# Editing a helical minibinder against UPF0122 protein B0W44_07095

How does a small protein grip a surface where oily side chains lie among charged ones? It must cover the nonpolar patches without stranding the charges beside them. This site on UPF0122 protein B0W44_07095, from Bacillales, poses that problem, with helices that mix leucines and phenylalanines with lysines, arginines and aspartates.

Target sequence: MLDKTTTFNLLYDFYRPLLKESQRTFMELYYVEDWSLGEIAEHYSISRQAVHDRIKRVEKALIAFESALRLVEKFEQRKKLVRELKQKLRTGTDISQIEQLLDRLLEID

Starting binder, 87 residues: GKKAKDKLINGIDMLLKMLHEFHKELLQKIEKKIEKKGDDDMDDIIEIAEKVIKRAKNKKPLKKMAKFIKDSLKIFSEEEKKKKRKK

All structures here are modelled, and every binding outcome is a prediction drawn from them rather than a measurement. Each mutant edits the binder and is compared with the baseline, the best design so far.

## p.Leu16Gln

In the binder's first helix, Leu16 rests against target Arg78 and Val82. Would you regret ordering glutamine here?

Not really; predicted binding is about unchanged. Gln16 keeps Val82 but lets go of Arg78, and a few contacts elsewhere lapse. Leucine was perhaps contributing little.

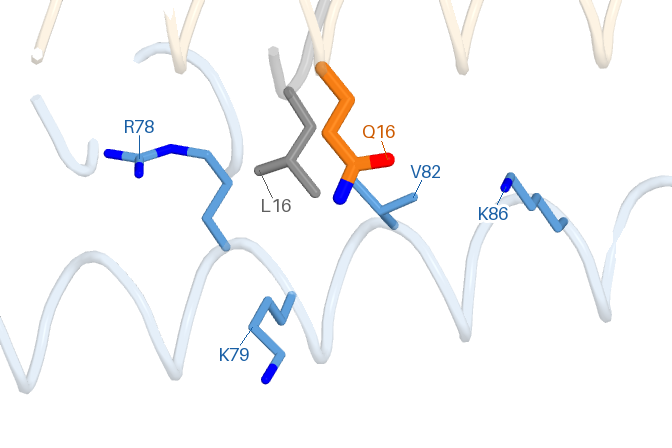
The p.Leu16Gln edit, old side chain gray and new orange, with target Arg78, Lys79, Val82 and Lys86 in blue. In every panel, a dashed line is a polar contact in that particular model; some don't hold up in repeat predictions, and the text doesn't count them.

## p.Leu27Phe

Further along that helix, Leu27 meets target Phe14, Pro17 and Leu71. Tighter or looser with phenylalanine?

Looser, the model predicts. The ring adds target Tyr15 and Leu18, while binder Leu19 loses target Arg78. The extra bulk may crowd this spot and disturb the helix's fit.

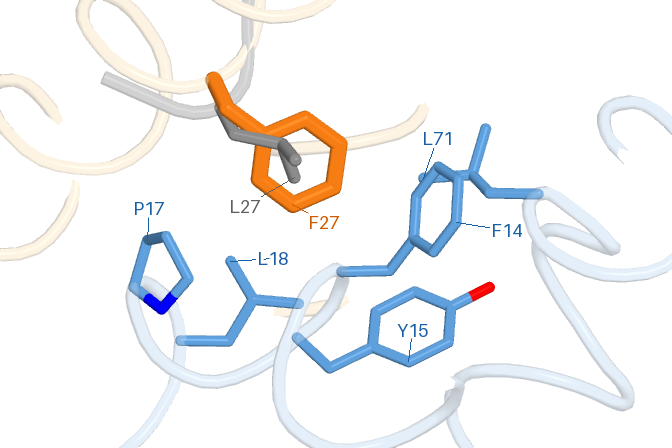
The p.Leu27Phe edit beside target Phe14, Tyr15, Pro17, Leu18 and Leu71.

## p.Ser77Glu

Ser77, in the binder's third helix, touches target Ile95. Can you order glutamate without worrying about binding?

Yes, predicted binding holds steady. Glu77 still touches Ile95 and forms no salt bridge, so its charge seems to go unused.

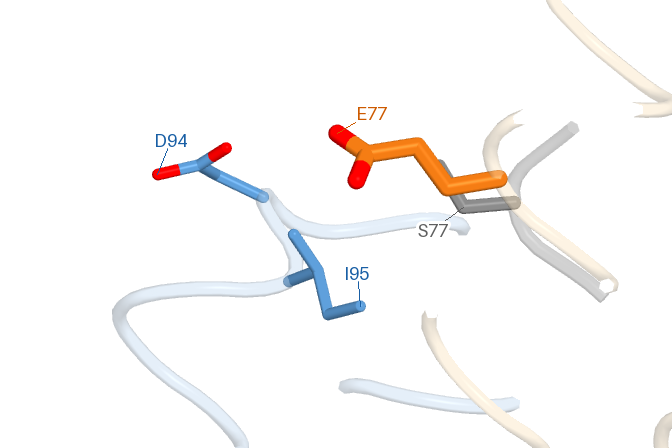
The p.Ser77Glu edit near target Asp94 and Ile95.

## p.Leu16Phe

Return to binder Leu16, against target Arg78 and Val82. How would binding shift with phenylalanine?

It is predicted to strengthen, and this mutant becomes the baseline. Phe16 keeps both partners and reaches target Phe75 and Lys79. The ring probably covers aromatic surface and the carbon stems of basic side chains more fully than leucine or glutamine can.

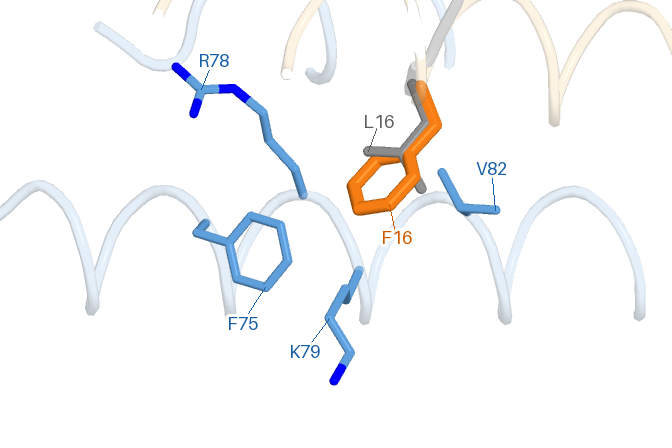
The p.Leu16Phe edit among target Phe75, Arg78, Lys79 and Val82.

## p.Lys70Arg

Lys70, in the third helix, lies against target Glu99 and forms a salt bridge with target Asp103. Is arginine an order you would regret?

Not really; modelled binding stays about level. Arg70 leaves Glu99 but preserves the bridge, suggesting that either positive side chain serves.

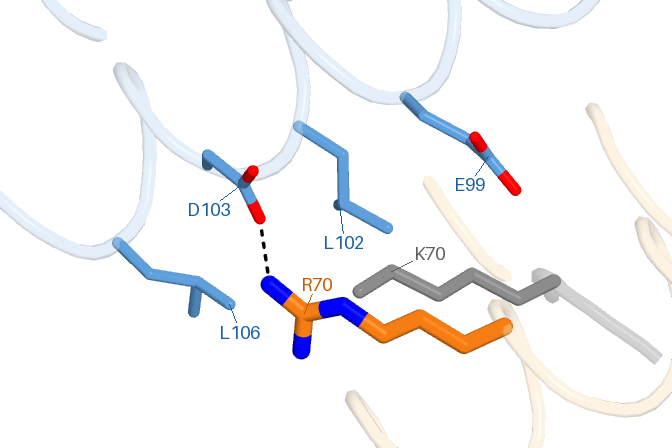
The p.Lys70Arg edit with target Glu99, Leu102, Asp103 and Leu106.

## p.Ile46Val/p.Glu50Lys/p.Glu79Leu

In the binder's second helix, Ile46 contacts target Phe65 and Ala68, and Glu50 grazes target Ala68 and Leu69. Glu79, in the third, has no lasting partner. Tighter or looser with valine, lysine and leucine, respectively?

Neither, by prediction. Val46 keeps the same partners, Lys50 settles against Ala68 and Leu69, and Leu79 stays out of the interface. Small gains and losses could be cancelling.

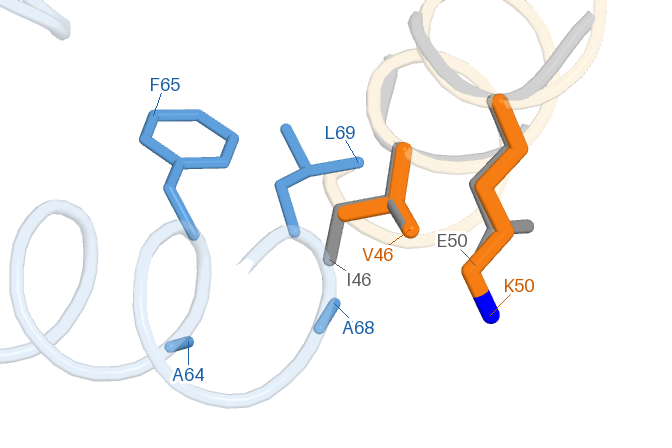
The p.Ile46Val/p.Glu50Lys edits facing target Ala64, Phe65, Ala68 and Leu69.

## p.Met42Leu

Met42, in the second helix, covers target Ala61, Ala64 and Phe65. Is leucine a safe order?

Yes, binding is expected to hold. Leu42 loses Ala64 but retains Ala61 and Phe65, apparently enough nonpolar cover for this patch.

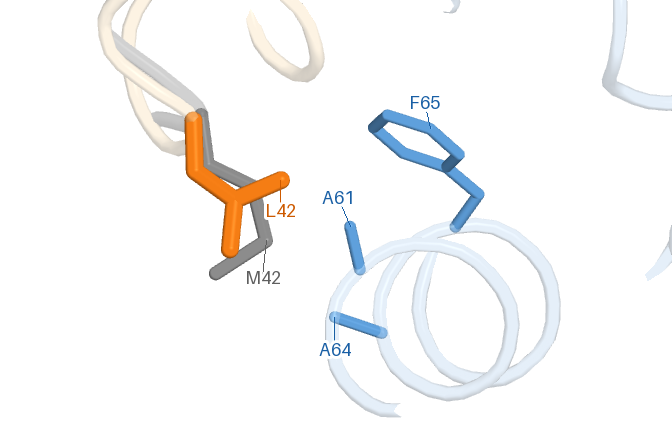
The p.Met42Leu edit against target Ala61, Ala64 and Phe65.

## p.Ile45Met

One turn along, binder Ile45 touches target Leu18 and Phe65. How would binding respond to methionine?

The prediction hardly moves. Met45 keeps only Phe65, so this position's contact with Leu18 looks dispensable.

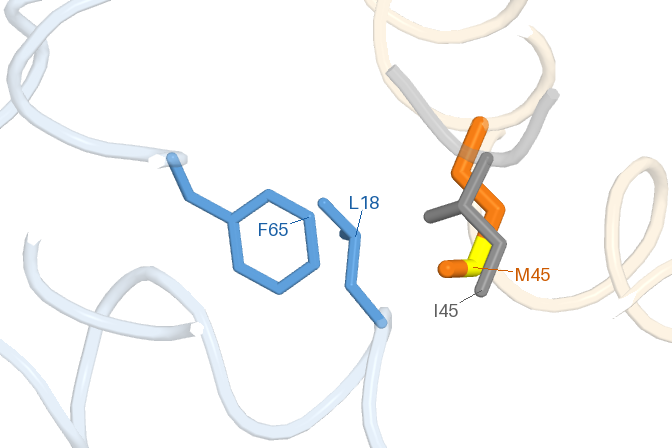
The p.Ile45Met edit near target Leu18 and Phe65.

## p.Leu19Phe

Leu19, in the first helix, sits against target Arg78 and Leu105. Would you regret phenylalanine?

No, predicted binding improves, making this the baseline. Phe19 extends to target Leu106, plausibly filling space that leucine left open. Contacts elsewhere may help too: binder His20, His23 and Ile53 gain target Phe14, Leu71 and Leu69, respectively, although His23 loses its hydrogen bond to Arg78.

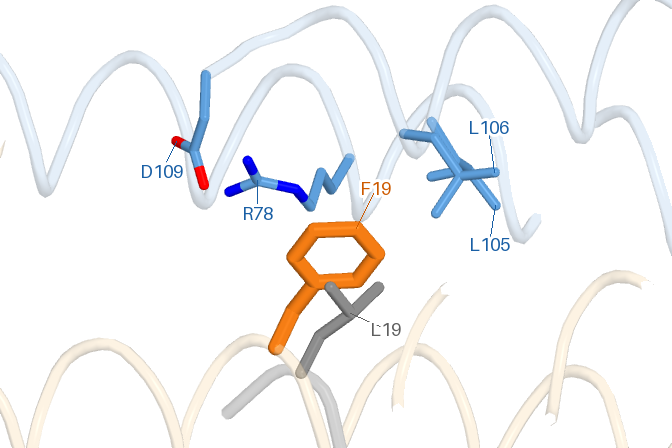
The p.Leu19Phe edit with target Arg78, Leu105, Leu106 and Asp109.

## p.Phe22Arg

Phe22, also in the first helix, only brushes target Asp109. Tighter or looser with arginine?

Neither, in the model. Arg22 stays just as marginal, and binder His23 loses its hydrogen bond to Asp109. Putting an opposite charge nearby does not guarantee a salt bridge.

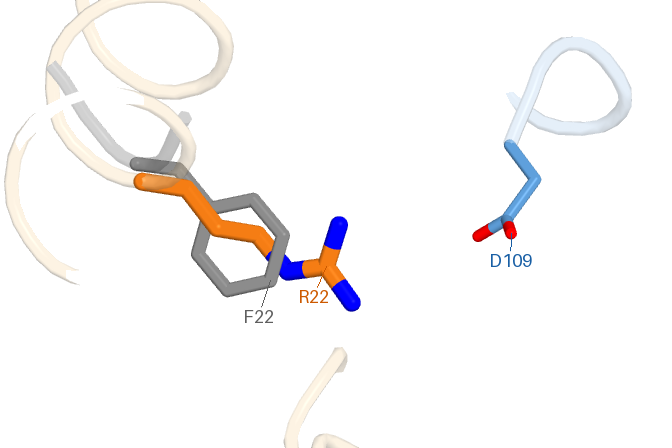
The p.Phe22Arg edit near target Asp109.

## p.Lys7Phe

Lys7, early in the first helix, makes no consistent contact with the target. Can you order phenylalanine without worry?

Yes, predicted binding stays much the same. Neighbouring binder residues pick up target Leu89 and Arg90, but Phe7 itself finds no partner. A ring presumably needs something to cover.

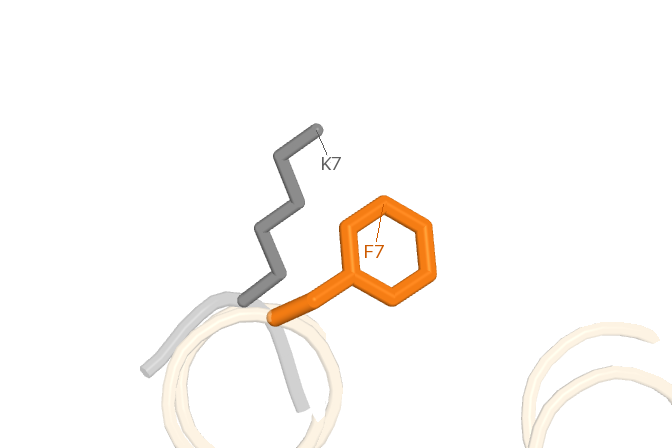
The p.Lys7Phe edit, with no target residue close enough to draw.

## p.Ile12Leu

Ile12, in the same helix, nestles against target Val82 and Leu85. Which way would leucine move binding?

Neither way appreciably, the model suggests. Leu12 keeps Leu85 and drops Val82, while other contacts come and go. The two isomers seem about equally suitable.

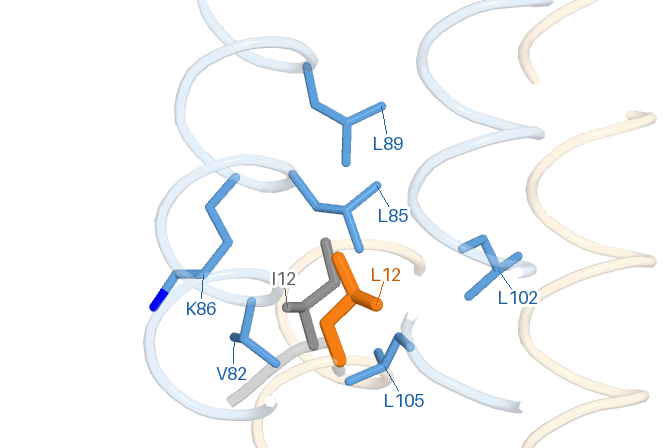
The p.Ile12Leu edit amid target Val82, Leu85, Lys86, Leu89, Leu102 and Leu105.

## p.Ile30Pro

Ile30, within the first helix, leans on target Leu18. Is proline something you would regret?

Very likely; predicted binding is far worse. Pro30 has no stable target contact, binder Glu31 loses target Pro17 and Arg24, and binder Asp40 loses its salt bridge to target Lys20. Proline cannot donate a backbone hydrogen bond, so it probably distorts the helix and displaces this region.

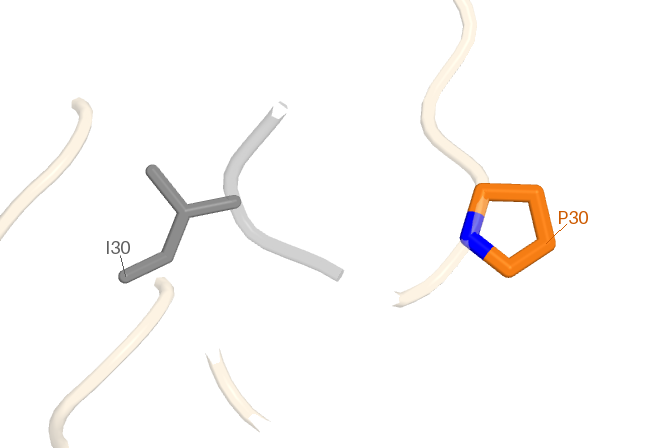
The p.Ile30Pro edit, with the old binder laid onto the new pose and no target residue close enough to draw.

## p.His20Tyr/p.Leu27Val/p.Gln28Leu

In the first helix, His20 touches target Phe14 and Phe75, Leu27 now touches target Phe14, Pro17, Leu18 and Leu71, and Gln28 has no steady partner. Tighter or looser with tyrosine, valine and leucine, respectively?

Tighter, by prediction, and all three edits enter the baseline. Tyr20 keeps both phenylalanines and hydrogen-bonds to target Asp13. Val27 retains Pro17 and Leu18, and Leu28 joins it on Pro17. Binder Lys24 also bridges to target Asp13, though binder Glu31 loses its bridge to target Arg24. Added polar pairing, less crowding or better cover of Pro17 could each help, but no edit can be credited alone.

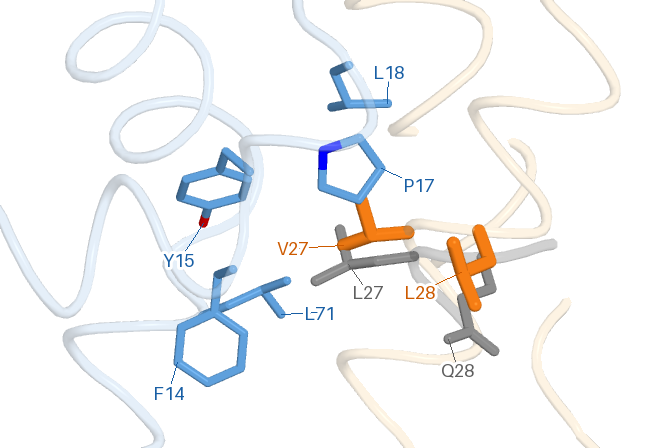
The p.Leu27Val/p.Gln28Leu edits beside target Phe14, Tyr15, Pro17, Leu18 and Leu71.

## p.Lys5Met/p.His23Asp/p.Met42Leu

Binder Lys5 skims target Leu89 and Arg90. Binder His23 contacts target Phe14, Leu71 and Lys74 and hydrogen-bonds to Asp109, while binder Met42 covers target Ala61 and Phe65. Can you safely order methionine, aspartate and leucine, respectively?

Yes, computed binding holds roughly steady. Met5 rests on Leu89, and Leu42 keeps the same partners. Asp23 retains only Leu71 but gains a salt bridge to target Arg78, which may offset its losses.

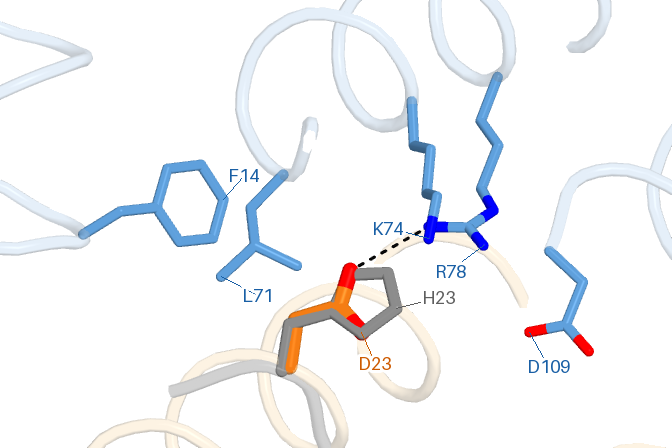
The p.His23Asp edit with target Phe14, Leu71, Lys74, Arg78 and Asp109.

## p.Ile9Val/p.Val27Ala/p.Met42Phe

Binder Ile9 touches target Lys86, binder Val27 touches target Pro17 and Leu18, and binder Met42 touches target Ala61 and Phe65. How would binding shift with valine, alanine and phenylalanine, respectively?

It is predicted to weaken. Val9 keeps Lys86, Ala27 loses Leu18, and Phe42 trades Ala61 for Ala64. Alanine may be too small or phenylalanine too large, but the combination hides which edit matters.

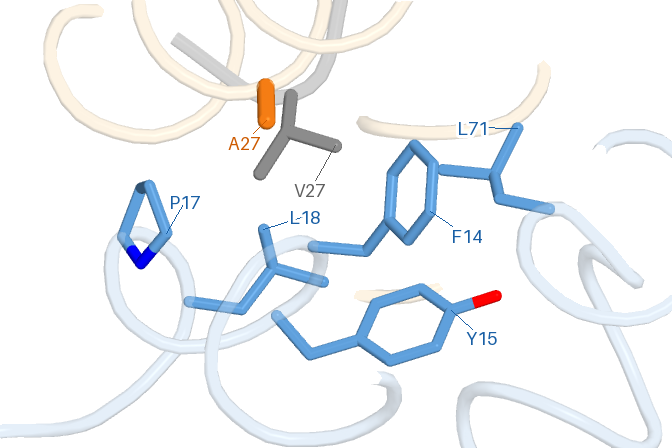
The p.Val27Ala edit facing target Phe14, Tyr15, Pro17, Leu18 and Leu71.

## What this target asks of a binder

The best design carries p.Leu16Phe/p.Leu19Phe/p.His20Tyr/p.Leu27Val/p.Gln28Leu. Its predicted binding is far better than the starting design's, and its interface is modelled with confidence.

Final sequence: GKKAKDKLINGIDMLFKMFYEFHKELVLKIEKKIEKKGDDDMDDIIEIAEKVIKRAKNKKPLKKMAKFIKDSLKIFSEEEKKKKRKK

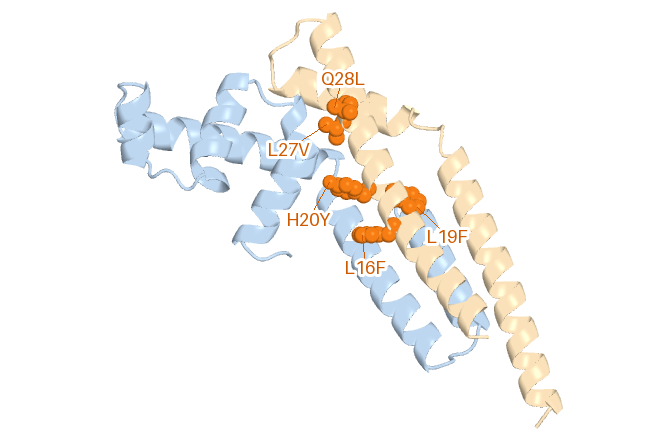
The whole final complex, target pale blue and binder pale orange, with side chains that differ from the start as orange spheres.

The predictions favor aromatic rings in the middle of the binder's first helix. Phe16 covers target Phe75, Arg78, Lys79 and Val82, and Phe19 covers target Arg78, Leu105 and Leu106; each helps on its own. Tyr20, reaching target Asp13, Phe14 and Phe75, is favored as a group with the aliphatic Val27 and Leu28 over target Pro17.

Around this core, the models keep nonpolar binder residues at 8 and 12 against target Leu89 and Leu85, at 42, 45 and 46 against target Phe65, and at 66, 69 and 73 along the target's last helix. Similar side chains are tolerated where tried. Charges suit places with a partner: binder Asp13 with target Lys86, binder Lys24 with target Asp13, binder Asp40 with target Lys20, and lysine or arginine at binder position 70 with target Asp103.

The predictions argue against proline at binder position 30 and phenylalanine at 27 and, less directly, against shrinking 27 to alanine or enlarging 42 to phenylalanine. They offer no reward for a ring or charge that finds nothing to meet.